Tuning a nanobody against a DUF4116 domain

Our starting design is a nanobody set against a largely helical patch of a DUF4116 domain-containing protein from Dialister micraerophilus. All structures and changes in binding here come from prediction, not measurement.

Target: MNELEREENQRIMPNYNEMTKEEALNAVNQYAGAYDQLPKYLKEDKDIALKTVEVDPWKIENMSEQLRNNKKIVMAAVSREGETYKFVGNELKNNQEVINQALQNDSDVKSLLTQEQKKKIPIKIEQQSRGRERILKEKED

Starting nanobody: EVQLVESGGGLVQAGGSLRLSCVASGIGAGLFFMAWYRQPPGNERDWVATIRLLGTNYADSVKGRFTVSRDNAKNTLYLQMNSLEPEDTATYYCWDFFRNIWGQGTLVTVSS

Computed backbone of the complex, before any changes:
């Protein structure tokens, strides 16, 4: 749903801007796409954002820059889907804990790193990434 | 995908009652922020009632006459319409707010 369409629905449905945090948490827990329909004051709520990412880590793309720089939210996303690292905010893009967690989930994240970032990958994680990569390549058809 | 299908419309005399149903189907179908709207002939779609996690709301024109409810086990939203007036004649639609999907509508005609 685009922003103009959402604004028109808000105009014809009273009390939209009185939606509660409890209602929003319930909605995103059942359907992560509900996040996109939340009023702004609820979209910026860190607990709602965290729950949304725990249900669907890819929703981090739709979150504000402030939320994409929140370490708890970012770690929840990359630990579940490493490729969501590409949506991590600039303040956390070089955070070694974030990079390591994303790589543990998905070795393909290495292609998203600079050469400087690649130099800092711990040997343990580099070995795990190669091992997991071989297992996935050899998995049953 | 989730689909909504309304039913229960028809012809009724003024003062009568009807109960409309809206059945949600599909993977992940759940009813948690739903509304009824109506479109009178030749007019725009008007809000009728909302059912949310924490309550219900009604347009002033239907307050006291209409009741919205749901049966989560059947994924069905209801609109009980009592003391119907000719001005209630419209195509009635259910709407899932978070999914932004509408049903196809069910026609209610209230005769004098």
């Amino acid at each position: 749903m685009n922003e103009l369409e959402r604004e028109e629905n808000q105009r014809i449905m009273p009390n939209y801007n009185e939606m509660t945090k409890e209602e929003a948490l319930n909605a995103v827990n059942q359907y992560a796409g509900a996040y996109d329909q939340l009023p702004k004051y609820l979209k910026e709520d860190k607990d709602i954002a965290l729950k949304t990412v725990e249900v669907d880590p890819w929703k981090i793309e739709n979150m504000s820059e402030q939320l994409r720089n929140n370490k708890k939210i970012v770690m929840a996303a990359v630990s579940r889907e490493g490729e969501t690292y590409k949506f991590v905010g600039n303040e956390l893009k070089n955070n070694q804990e974030v990079i390591n967690q994303a790589l543990q989930n998905d070795s393909d994240v290495k292609s998203l790193l600079t050469q400087e970032q690649k130099k800092k990958i711990p040997i343990k994680i580099e070995q795990q990434s190669r091992g997991r990569e071989r297992i996935l390549k050899e998995k049953e058809d | 995908e989730v689909q909504l299908v309304e039913s229960g419309g028809g012809l009724v005399q003024a003062g009568g009652s009807l109960r409309l149903s809206c059945v949600a189907s599909g993977i992940g179908a759940g009813l948690f922020f739903m509304a009824w709207y109506r479109q009178p002939p030749g007019n725009e779609r008007d809000w009728v009632a909302t059912i949310r996690l924490l309550g219900t709301n009604y347009a002033d024109s239907v307050k006291g006459r209409f009741t919205v409810s749901r049966d989560n086990a059947k994924n069905t939203l209801y609109l009980q319409m009592n003391s119907l007036e000719p001005e209630d004649t419209a195509t009635y639609y259910c709407w899932d707010f978070f999914r932004n999907i509408w049903g196809q509508g069910t026609l209610v005609t209230v005769s004098s």

Numbering runs sequentially along each chain, without an antibody scheme. In the nanobody's CDR3, Phe97 lies against target Met13, Tyr16, Met19 and Gln37, with a backbone hydrogen bond to Gln37, while Phe98 meets target Met19, Ala27, Ala34 and Leu38. In CDR2, Arg52 forms a salt bridge with target Glu23. CDR1 and the framework add aromatic contacts. Mutations are always in the nanobody, and the starting design is the current lead.

Q: What happens with F32W, F33A and F97T?

A: The candidate is far inferior by the score, with no reliable pose. CDR1's Phe32 originally touches target Gln30, and Phe33 covers target Met13 and Met19. Shrinking both Phe33 and Phe97 plausibly strips nonpolar cover from those methionines.

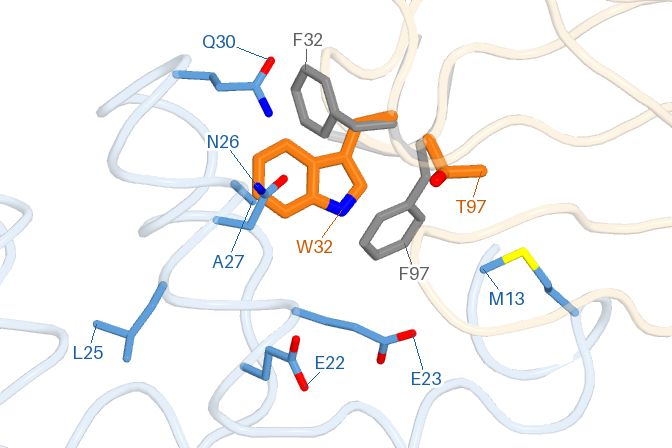
F32W and F97T overlaid on the earlier pose near target Met13 and Gln30, with old side chains gray, new ones orange and target residues blue. These views use one predicted model apiece and draw its polar contacts as dashes; the discussion ignores those that don't recur across predictions.

Q: How about F97H with F98V?

A: By the score, this is far inferior, and its placement is uncertain. Histidine is more polar than phenylalanine and valine is much shorter, so the pair may cover target Met19 and its neighbors poorly.

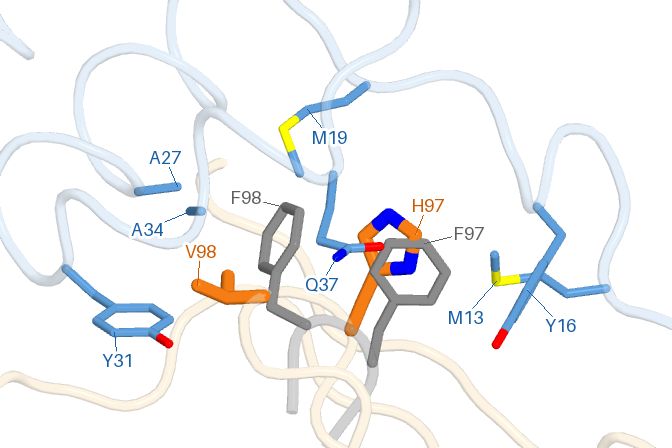
F97H and F98V near target Tyr16, Met19 and Ala34.

Q: What do L54M, W95D and F98R do?

A: They yield a far inferior candidate without a dependable pose. In the lead, CDR2's Leu54 touches target Thr20 and Glu23, and CDR3's Trp95 touches target Asn9 and Met13. Replacing Trp95 and Phe98 with charged residues probably suits their largely nonpolar surroundings badly.

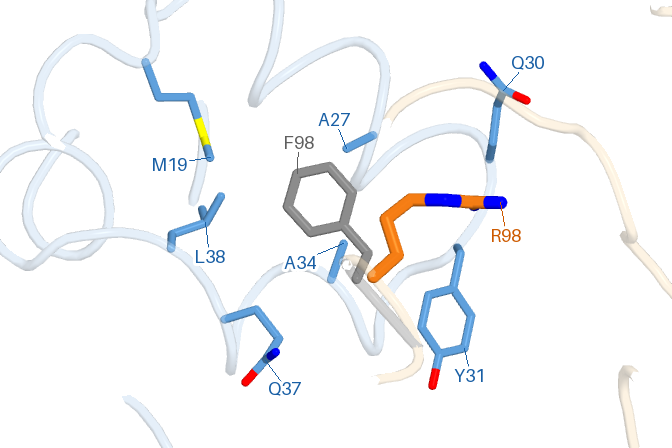
F98R overlaid on the earlier pose near target Met19, Ala27 and Ala34.

Q: And F32Y, R52Q and F97R?

A: The score rates this far inferior, and no clear pose emerges. Glutamine cannot keep Arg52's salt bridge to target Glu23, and Arg97 would bring charge toward the target's methionines. Either could matter.

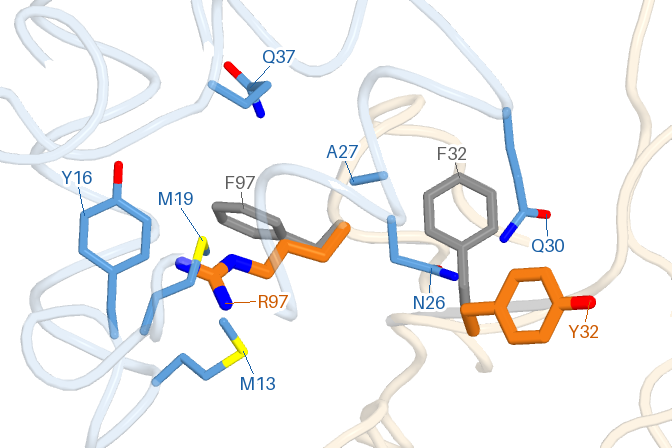
F97R and F32Y overlaid on the earlier pose near target Met13, Met19 and Gln30.

Q: Where does F32W with F98L land?

A: It lands far below the lead, inferior by the score and without a settled pose. Leucine stays hydrophobic but may miss the flat ring's fit against target Ala27 and Ala34. The larger Trp32 could equally be responsible.

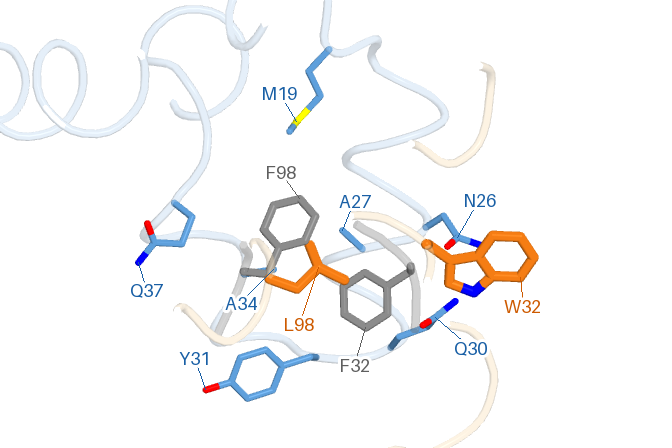
F98L and F32W near target Ala27, Gln30 and Ala34.

Q: Suppose we pair F32Y with F97M?

A: The result is far inferior by the score. Tyrosine adds a hydroxyl to the ring that meets target Gln30, and methionine puts a flexible chain at 97. With no trustworthy pose, contacts cannot explain the drop.

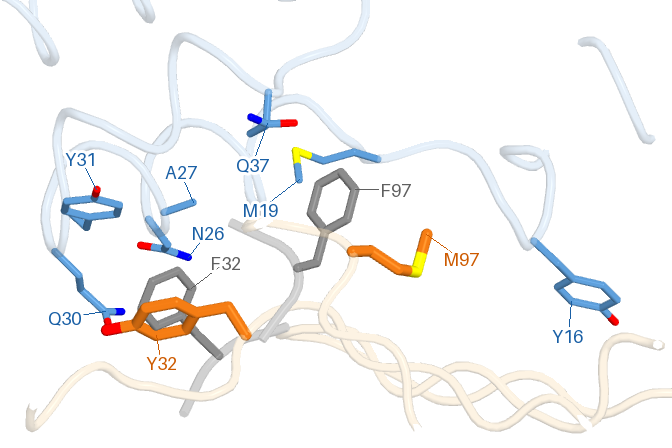
F97M and F32Y near target Tyr16, Met19 and Gln30.

Q: What follows from L54W and F97V?

A: A far inferior score follows, and the pose is unresolved. Tryptophan might crowd target Thr20 and Glu23, while valine might be too short to reach target Tyr16.

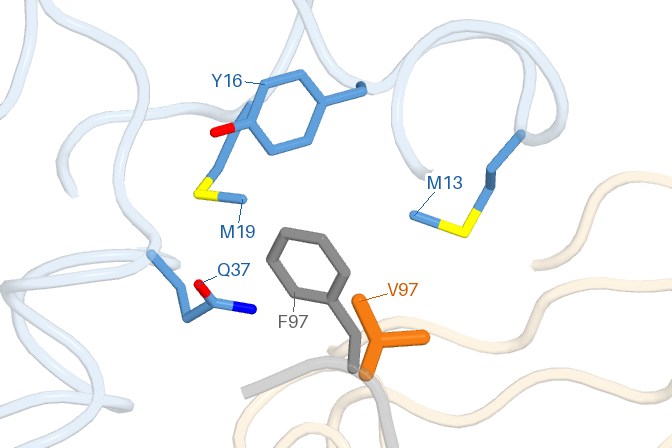
F97V overlaid on the earlier pose near target Met13, Tyr16, Met19 and Gln37.

Q: How do L53V, F97L and N100R fare?

A: They are far inferior by the score, with no credible placement. Valine shortens CDR2's Leu53, which rests on target Glu23 and Asn26. Leucine removes the ring at 97, and arginine adds bulk and charge where CDR3's Asn100 only grazes target Met1 and Gln37. Their effects cannot be separated.

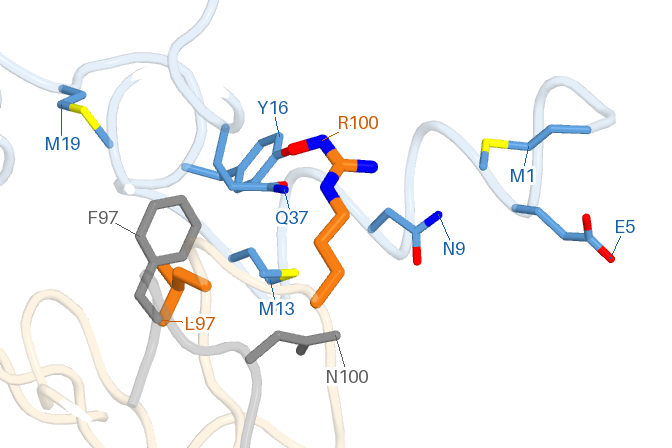
F97L and N100R near target Met1, Tyr16 and Gln37.

Q: What about L54K, F97I and F98Y?

A: This candidate scores as far inferior and has no convincing pose. Lysine might seem suited to nearby target Glu23, but isoleucine reshapes position 97, and Tyr98 would add a hydroxyl to a nonpolar site.

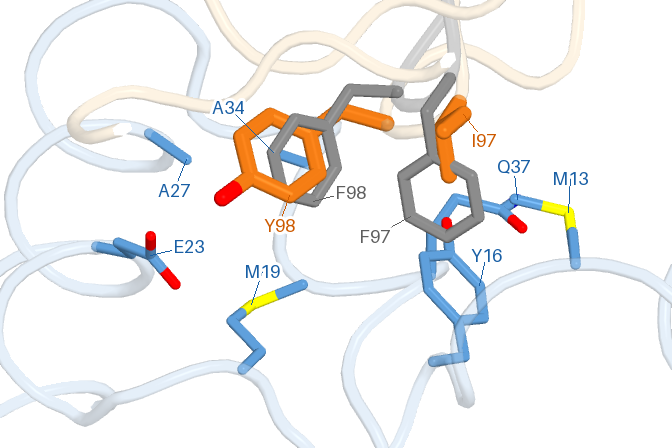
F98Y and F97I near target Tyr16, Met19 and Ala27.

Q: What comes of G28N, N57S and F97L?

A: The candidate is superior by the score and becomes the current lead. In CDR2, Ser57 hydrogen-bonds to target Asn15, which Asn57 only brushes. CDR1's position 28 has no lasting contact before or after. Leu97 keeps only target Tyr16, and the backbone hydrogen bonds from positions 97 and 54 disappear. The new bond may outweigh these losses. Since F97L also appears in a far inferior candidate, its companions evidently matter.

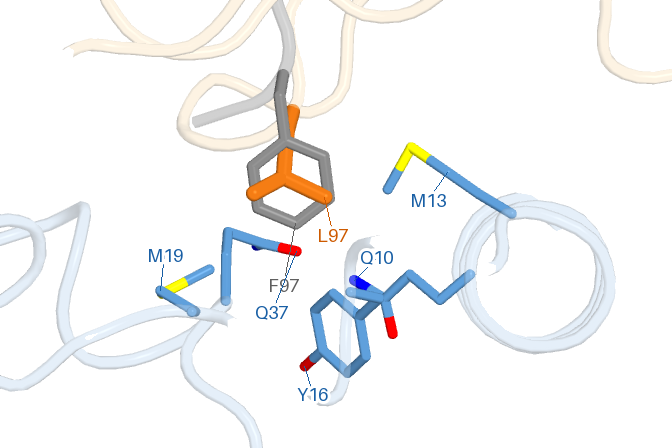
F97L near target Met13, Tyr16, Met19 and Gln37.

Q: On that lead, what do A29T, R99Y and N100V bring?

A: They bring a superior score, and all carry forward. CDR1's Thr29 rests on target Tyr31, whereas Ala29 merely skims target Gln30. CDR3's Tyr99 keeps arginine's contact with Tyr31, now with an aromatic ring. Val100 firms up a faint contact with target Gln37, which Leu97 also regains. Closer packing around these two target residues probably helps.

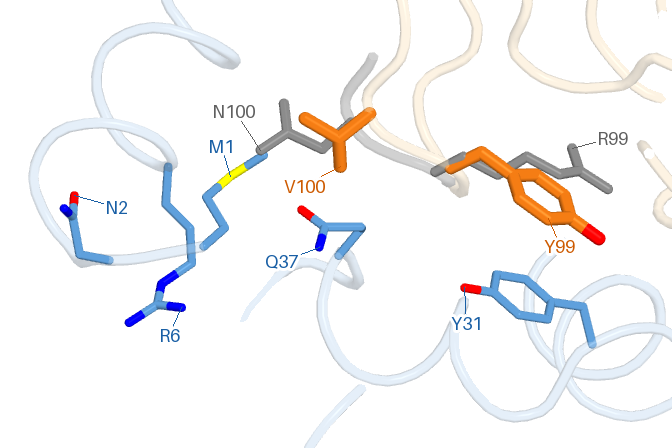
N100V and R99Y near target Tyr31 and Gln37.

Q: How do L54N and S57T compare?

A: The score finds them superior, making this the current lead. Thr57 retains the hydrogen bond to target Asn15 and adds packing, plausibly through its methyl group. Leu54 has only glancing contact with target Glu22 and Glu23 by now, and Asn54 has nothing steady, so a polar residue may suit the spot. Nanobody Phe32 also gains target Glu23 and Ala27, and Leu97 regains Met13.

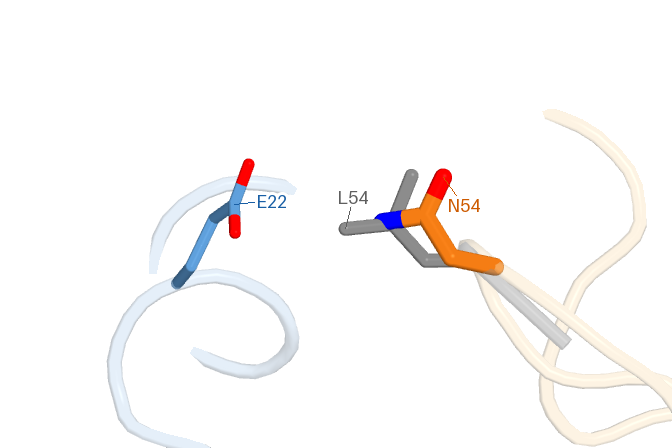
L54N near target Glu22.

Q: What is the effect of W95K with F98Y?

A: The candidate is far inferior by the score and lacks a reliable pose. Lysine replaces a broad ring lying on target Ile12 and Met13, while tyrosine adds polarity against target Met19, Ala27 and Ala34. Both plausibly disturb hydrophobic packing.

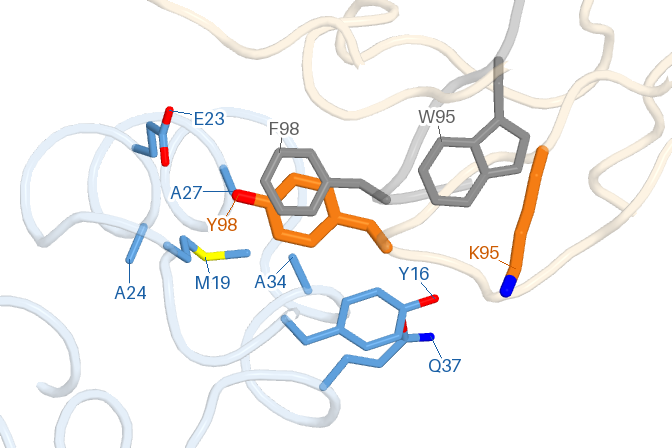
F98Y and W95K with target Tyr16, Met19, Ala27 and Ala34.

Q: And T57S with V100E?

A: By the score, it is far inferior. Ser57 loses steady contact with target Asn15, and Glu100 trades valine's packing on target Gln37 for a position near the like-charged target Glu5. CDR1 contacts shift too: Asn28 and Thr29 gain target Tyr31, but Phe33 loses target Met13 and Glu23. Because serine serves in an earlier lead, charge repulsion is the likelier cause, though it is not isolated.

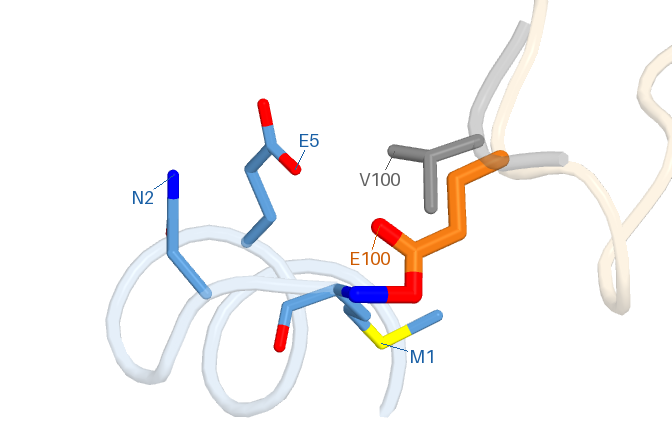
V100E near target Met1, Asn2 and Glu5, with the old binder overlaid on the new pose.

Q: What do T29V, F33W and L97F give?

A: They give a far inferior score. Val29 loses threonine's light contacts with target Ala27, Gln30 and Tyr31. Trp33 adds target Tyr16 and a hydrogen bond to target Glu23, and Phe97 recovers its original contacts. However, nanobody Phe32 swaps target Glu23 for Gln30, and Leu53 loses its backbone hydrogen bond to Glu23. The larger rings may displace their neighbors, but the contacts do not fully explain so large a drop.

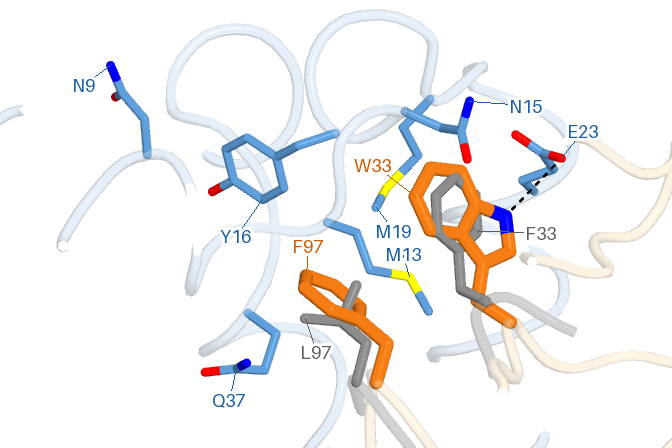
F33W and L97F near target Met13, Tyr16, Glu23 and Gln37.

The best design is the lead established by L54N and S57T. Relative to the start, it carries G28N, A29T, L54N, N57T, F97L, R99Y and N100V. It is far superior by the score, with a confidently predicted interface.

Final nanobody: EVQLVESGGGLVQAGGSLRLSCVASGINTGLFFMAWYRQPPGNERDWVATIRLNGTTYADSVKGRFTVSRDNAKNTLYLQMNSLEPEDTATYYCWDLFYVIWGQGTLVTVSS

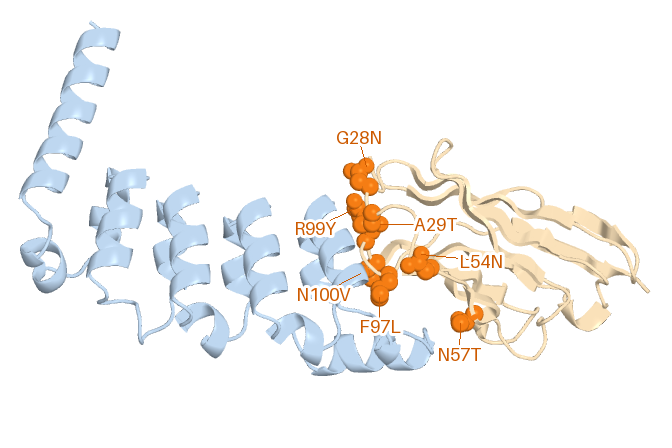
The final complex, with the target pale blue, the nanobody pale orange and side chains that differ from the start as orange spheres.

What does this target want? The predictions favor a hydrophobic center: nanobody Phe98 against target Met19, Ala27 and Ala34, Trp95 against Ile12 and Met13, and Phe33 across both methionines. They favor keeping nanobody Phe32 against the helix bearing target Asn26, with Leu97 reaching target Tyr16 and Gln37.

Around that center, they favor nanobody Arg52 pairing with target Glu18 and Glu23, Leu53 holding its backbone bond to Glu23, and Thr57 hydrogen-bonding to target Asn15. Aromatic Tyr99 suits target Tyr31, and small, nonpolar Val100 suits target Gln37.

They argue against charge at nanobody positions 95, 97 and 98, an acid at 100, and replacing the rings at 32, 33 or 98, even with similar ones. Every candidate combines mutations, so these preferences remain inferences.